Designing a minibinder for a DUF29 family protein

The target is a DUF29 family protein from Microcystis.

Target sequence: MQSRKLSFLIQLLSHLLLYAYWNHPYYLPHWTDEIDNFRLELSLLFRSQVIYNHALERFGYCYQKALGKASRKSGLTLPVDCPWTIEKILDEDSLPG

Starting binder sequence: SNITLRQFRKFMKKSEKEVKELGKEGDPEARTNLAMGGALIKVAADLNGVEDTEDTDDETLEAIELPPQLQKEIKENMKNMQKVLKKLKAQ

Predicted complex (target, then binder):
């Protein structure tokens, strides 16, 4: 991944926000594909306990960055607090809404 | 035989360049090991308050202490990356 940052986690959270709250029919198939890809990449990285623990520690920070990205793209007011746990966002069988 | 953050970043940059020169940016094992190495560098940088290792001088990177768990994973990533490069060069 663009692997020097928590960018896959930020991008996953941003896409889940757009999927759940903007729910734009034109973009939904694209967002689903990207969500699947981000989850795959994160599952590989999180085989590392060091990386996983770091992501847990920075989860709130990652959500705030994702919130900013999704808010700018959609123009919507989105939840201040993350509505999902890290386990929920990584669940391959889960899409919000 | 501890690895410094400076040494690891240099190893990862060289490894990425070698994968590119071989035309193997799409190889799944190469992609995974490069992504893992980048993430480990980011963790090390974050733990030490370094915003961007590319803009940090070598003395600072050399002085950064890496916790034992991070040291272990860095060494494993280097070993795995070397195996991948050897395989790709043999093709």
């Amino acid at each position: 991944m663009q692997s020097r940052k928590l960018s896959f986690l930020i991008q996953l959270l941003s896409h889940l926000l757009l999927y759940a709250y903007w729910n734009h029919p034109y973009y939904l198939p694209h967002w689903t594909d990207e969500i699947d890809n981000f989850r795959l990449e994160l599952s590989l990285l999180f085989r590392s306990q060091v990386i996983y623990n770091h992501a847990l520690e920075r989860f709130g920070y990652c959500y705030q960055k994702a919130l900013g990205k999704a808010s700018r793209k959609s123009g919507l007011t989105l939840p201040v607090d993350c509505p999902w746990t890290i386990e929920k966002i990584l669940d391959e069988d889960s899409l919000p809404g | 035989s501890n690895i410094t953050l400076r040494q690891f970043r240099k190893f990862m940059k060289k490894s990425e360049k070698e994968v590119k020169e071989l035309g193997k940016e799409g190889d799944p094992e190469a992609r995974t090991n490069l992504a893992m190495g980048g993430a480990l560098i980011k963790v090390a940088a974050d733990l030490n308050g370094v915003e961007d290792t590319e803009d940090t001088d070598d003395e600072t990177l050399e002085a950064i202490e890496l916790p034992p768990q991070l040291q272990k994973e860095i060494k494993e990533n280097m070993k795995n990356m070397q195996k991948v490069l050897k395989k790709l060069k043999a093709q």

All structures and outcomes here are computer predictions, and none has been measured in an experiment.

Problem: What does A to H at position 35, in the binder's second helix, do?

Solution: Predicted binding is about unchanged, so the starting design remains the parent sequence, the best so far and the base for the next variant. A35 only grazes target L45, and the larger histidine does no more. Binder L70 gains a contact with target V50, to no evident benefit.

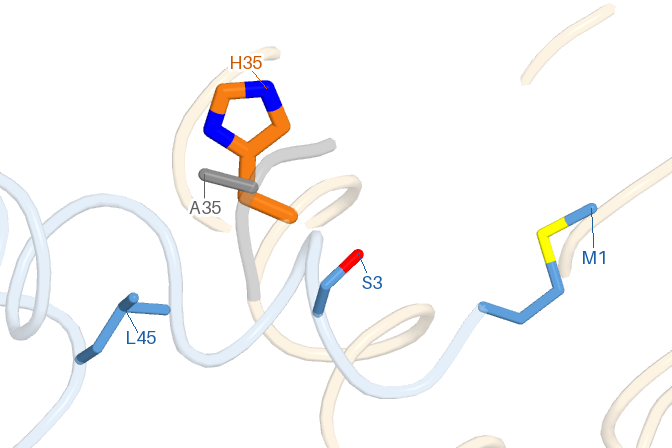
A to H at binder position 35, with the old side chain in gray, the new one in orange and target M1, S3 and L45 in blue. In every panel, a dashed line is a polar contact in that particular model; a bond that most other predictions lack is treated as absent in the text.

Problem: How does the binder fare with L to I at position 40, also in helix 2?

Solution: It is less likely to bind, by the model, and L40 stays. Leucine rests against target I51, whereas the isoleucine variant cannot be placed reliably on the target. Both side chains are hydrophobic and equal in size, so shape may be the cause: isoleucine branches closer to the backbone and suits a helix less well.

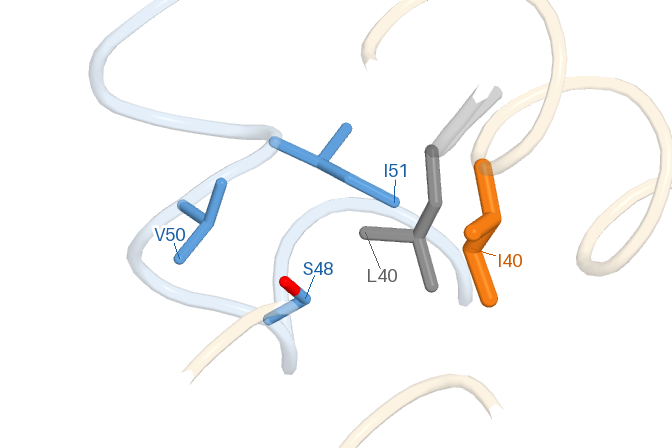
L to I at binder position 40, beside target S48, V50 and I51.

Problem: What follows from L to E at position 34 of helix 2?

Solution: The mutation is predicted to be harmless, but brings no gain and is not kept. Neither residue makes a lasting contact with the target, which probably explains why a charge can replace a hydrophobic side chain here.

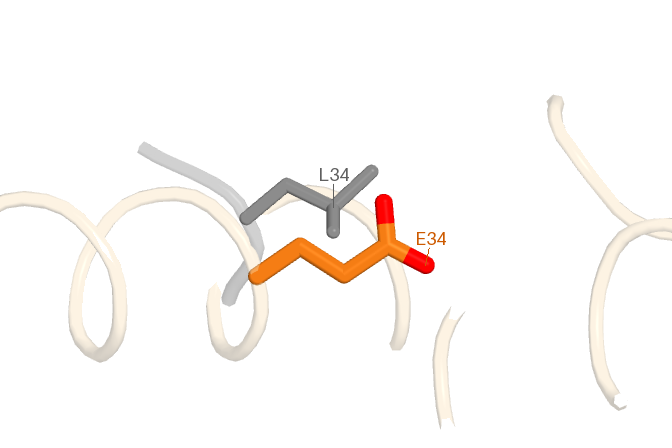
L to E at binder position 34, with no target residue near enough to draw.

Problem: What is the effect of E to S at position 73, in helix 4?

Solution: Predicted binding is reduced, and the parent sequence stands. E73 hydrogen bonds to target S48 and to the backbone of target Q49 and V50, while lying against S48 and V50. With serine the model finds no dependable arrangement of the complex. A carboxylate can accept several hydrogen bonds at once, and a short hydroxyl side chain probably cannot replace that network.

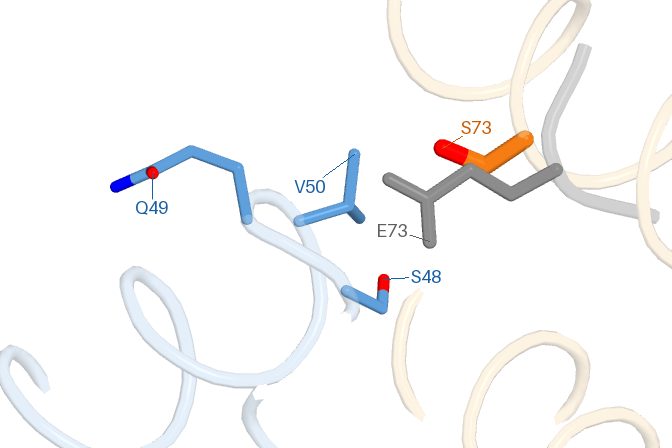
E to S at binder position 73, with target S48, Q49 and V50.

Problem: How does M to Q at position 36, in helix 2, compare with the parent sequence?

Solution: It is inferior by the score and is set aside. M36 lies against target L45 and S48, while the glutamine variant's position on the target is uncertain. Glutamine is about as long as methionine but ends in a polar amide, which suggests that this spot beside a target leucine needs a nonpolar partner.

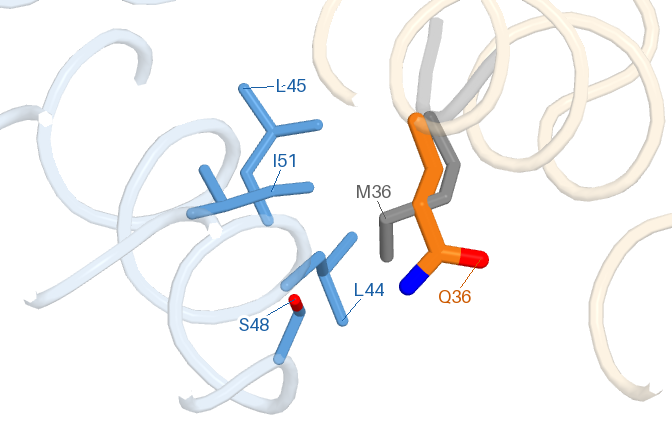
M to Q at binder position 36, near target L44, L45, S48 and I51.

Problem: What happens when helix 2 takes both M to F at position 36 and K to N at position 42?

Solution: The variant is about as likely to bind, by the model, and neither mutation is adopted. F36 keeps the contact with target L45 and trades S48 for L44. K42 leans on target K5, whereas N42 meets target S3 and hydrogen bonds to the backbone of Q2. Binder V43 also loses touch with target I51. An aromatic ring seems acceptable at 36, although the two mutations could be offsetting each other.

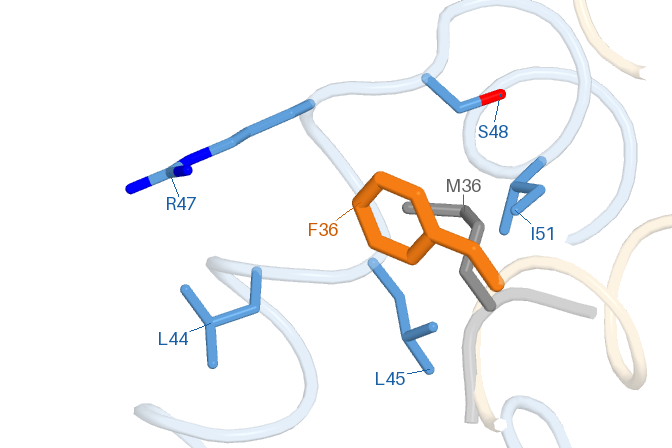
M to F at binder position 36, among target L44, L45, R47, S48 and I51.

Problem: What comes of pairing R to Q at position 31, in helix 2, with E to A at position 73, in helix 4?

Solution: The pair is predicted to be harmful and is dropped. In the parent sequence, R31 forms a salt bridge with target E41, and E73 hydrogen bonds to the target from S48 to V50. The variant lacks both charges and has no trustworthy modelled placement. Given the serine result, losing E73 may be enough, so the importance of R31 remains open.

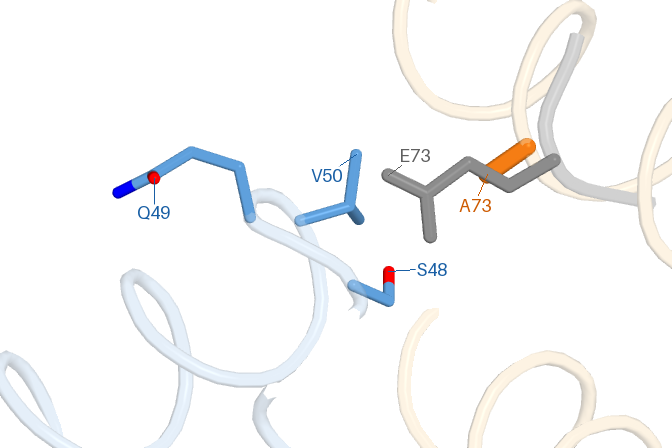
E to A at binder position 73, facing target S48, Q49 and V50.

Problem: What about V to I at position 43, in helix 2, together with E to W at position 73?

Solution: Predicted binding is reduced, so the parent sequence is retained. V43 sits against target I51 and H54, but the new contacts are unknown because the model cannot settle the variant on the target. Bulky tryptophan probably cannot reproduce glutamate's hydrogen bonds, though the isoleucine may share the blame.

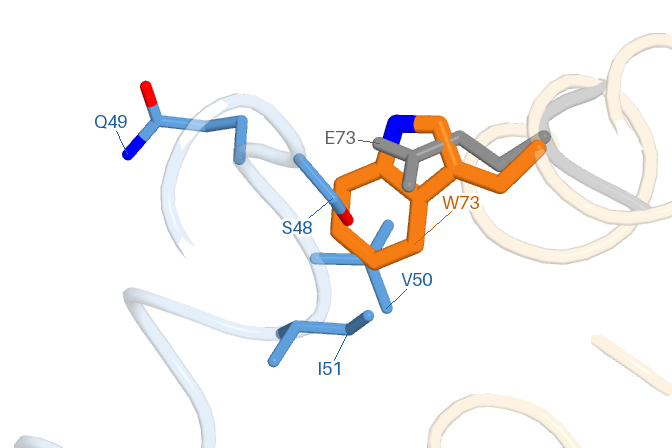
E to W at binder position 73, with the variant laid onto the earlier design's pose beside target S48, Q49, V50 and I51.

Problem: What does A to M at position 35 of helix 2 do?

Solution: Predicted binding is improved, and this variant becomes the parent sequence. Where alanine hardly reaches target L45, methionine nestles against target F8, L44 and L45. Binder M36 also gains target I51, while the salt bridge between binder D46 and target R58 is lost. Since histidine made no difference here, the gain probably comes from a flexible, nonpolar chain fitting a hydrophobic patch, and not from size alone.

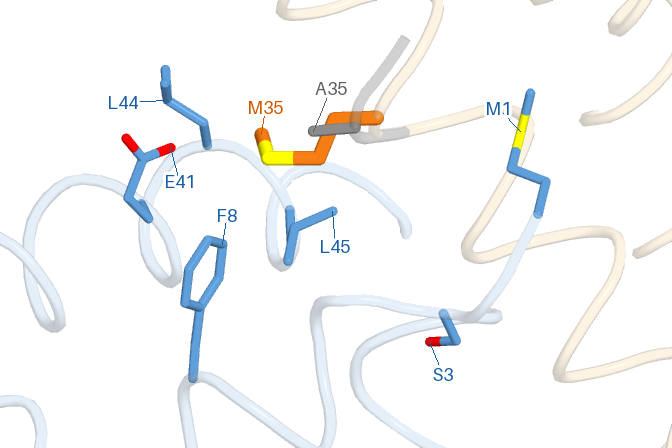
A to M at binder position 35, with target M1, S3, F8, E41, L44 and L45.

Problem: With M35 in place, how does V to F at position 43 fare?

Solution: It is about level by the score, and valine stays. In this parent sequence V43 touches target V50 and H54, and the phenyl ring adds K5 and I51. However, binder M36 and A39 both lose target I51, and binder R31 loses its salt bridge to target E41. The gains and losses may simply cancel.

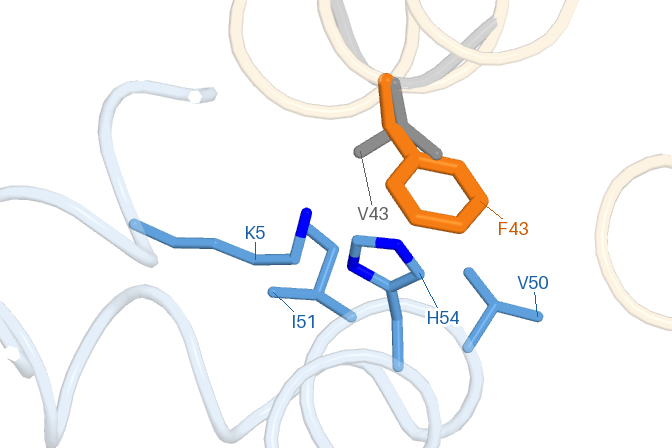
V to F at binder position 43, with the old binder laid onto the new pose near target K5, V50, I51 and H54.

Problem: What is the result of E to D at position 73, in helix 4?

Solution: By the model, the variant is less likely to bind, and it is not carried forward. Glutamate's hydrogen bonds to target S48 and the neighboring backbone give way to a complex too uncertain to interpret. Aspartate has the same charge but is one carbon shorter, so reach appears to matter as well as chemistry.

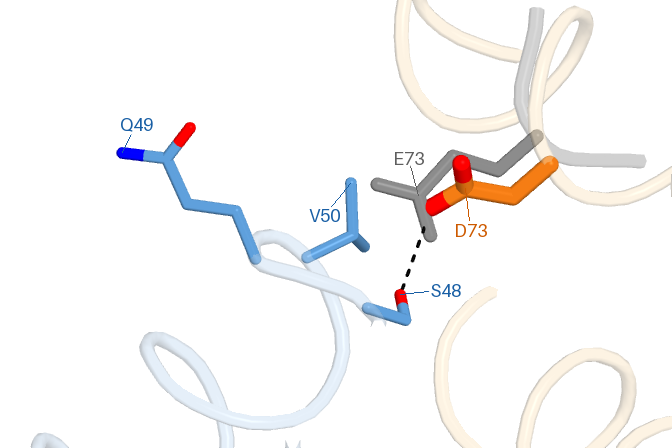
E to D at binder position 73, next to target S48, Q49 and V50.

Problem: How does the design respond to A to E at position 39, in helix 2?

Solution: Predicted binding is greatly improved, and E39 joins M35 in the parent sequence. Alanine touches only target I51. Glutamate keeps that contact, lies along target S3, R4 and K5, hydrogen bonds to S3 and the backbone of R4 and K5, and forms a salt bridge with K5. Elsewhere, binder K42 meets target M1, binder D46 regains its salt bridge to target R58, and binder M35 loses target L44. The likely reason for the gain is that the target's N-terminal stretch offers a carboxylate both hydrogen bond donors and an opposite charge.

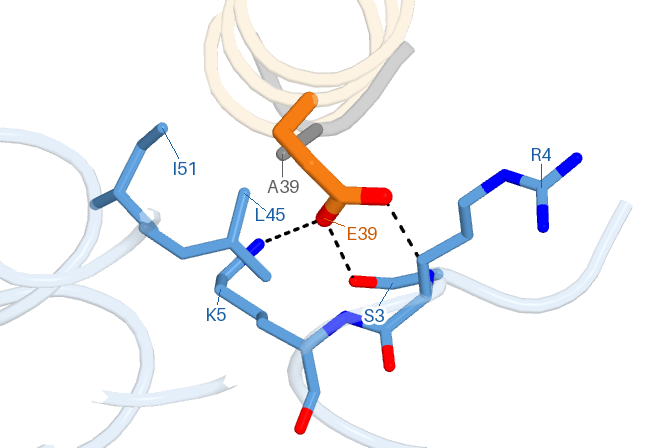
A to E at binder position 39, with target S3, R4, K5, L45 and I51.

Problem: What does V to E at position 43, one helical turn along, do?

Solution: This mutation is predicted to be very harmful and is discarded. Valine rests on target V50 and H54, and with glutamate no reliable binding arrangement emerges. As phenylalanine was tolerated earlier, charge is a likelier cause than bulk. A carboxylate here may be partly buried against nonpolar surface, and may also repel binder E39 and D46.

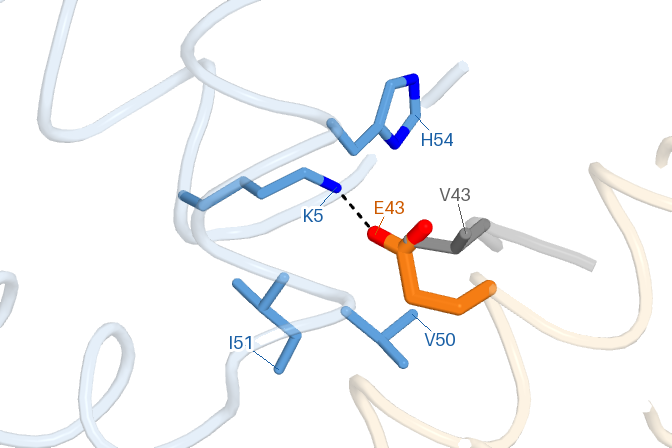
V to E at binder position 43, beside target K5, V50, I51 and H54.

Problem: How does M to L at position 36 of helix 2 turn out?

Solution: Predicted binding is much the same, so the parent sequence keeps methionine. M36 touches target L45, S48 and I51, while leucine retains only L45, and binder E39 no longer presses against target K5. Set beside the glutamine result, this suggests that nonpolar character matters more at 36 than the exact contacts.

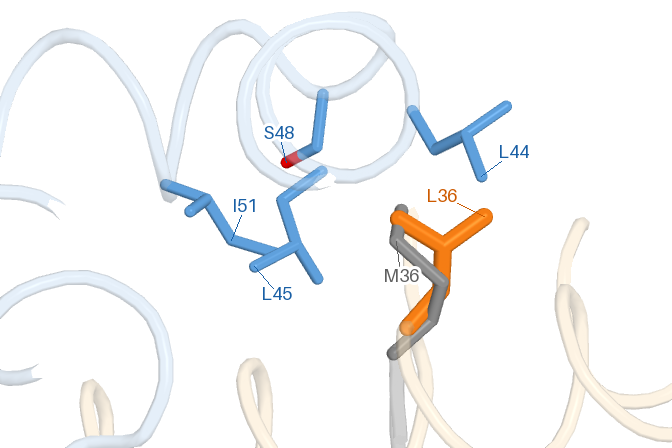
M to L at binder position 36, near target L44, L45, S48 and I51.

Problem: What follows from K to E at position 42, in helix 2?

Solution: The charge reversal is predicted to be harmless, though without benefit, and is not adopted. K42 lies along target M1, Q2 and S3 and hydrogen bonds to the Q2 backbone, whereas glutamate touches only S3. Those extra lysine contacts apparently contribute little.

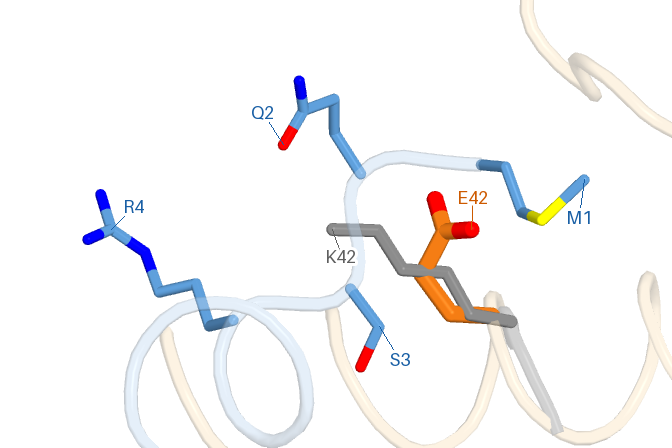
K to E at binder position 42, with target M1, Q2, S3 and R4.

Problem: What happens with M to I at position 36, in helix 2, plus Q to Y at position 69, in helix 4?

Solution: The variant is superior by the score, and both mutations enter the parent sequence. I36 keeps target L45 and I51 but gives up S48, and Y69 sits on target V50 as glutamine did. Binder M35 stops resting on target R4, and binder E39 on target S3 and R4. The contacts do not explain the gain. The new side chains may cover the hydrophobic surface better, but neither is tested alone, so neither can take the credit.

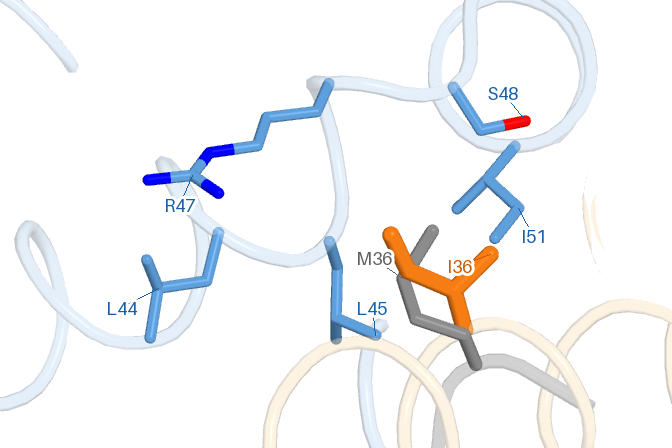
M to I at binder position 36, among target L44, L45, R47, S48 and I51.

The best design overall carries A to M at position 35, M to I at position 36, A to E at position 39 and Q to Y at position 69. By the model, it is far more likely to bind than the starting design, and its interface is predicted with confidence.

Final binder sequence: SNITLRQFRKFMKKSEKEVKELGKEGDPEARTNLMIGGELIKVAADLNGVEDTEDTDDETLEAIELPPYLQKEIKENMKNMQKVLKKLKAQ

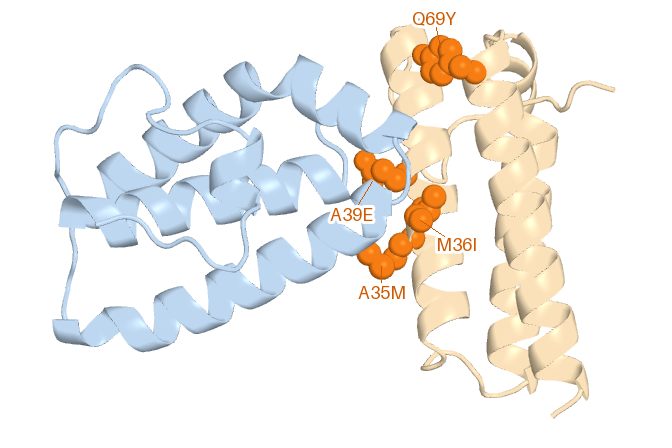
The whole final complex, with the target in pale blue, the binder in pale orange and the side chains that differ from the start as orange spheres.

The predictions favor a binder that lays a nonpolar helix face over target L45, V50 and I51, with a glutamate anchor on either side. Binder E39, which brings the largest gain, pairs with target S3 and K5, and binder E73 hydrogen bonds to target S48. On the nonpolar face, they favor methionine at 35, a hydrophobic residue at 36, leucine at 40, and valine or phenylalanine at 43, with I36 and Y69 doing well as a pair. Salt bridges from binder R31 to target E41 and from binder D46 to target R58 complete the modelled interface, though their separate worth is untested.

Binder positions 34 and 42 appear tolerant of change. What the predictions advise against is a polar or charged side chain such as glutamine at 36 or glutamate at 43, isoleucine at 40, and replacing the glutamate at 73, even with aspartate.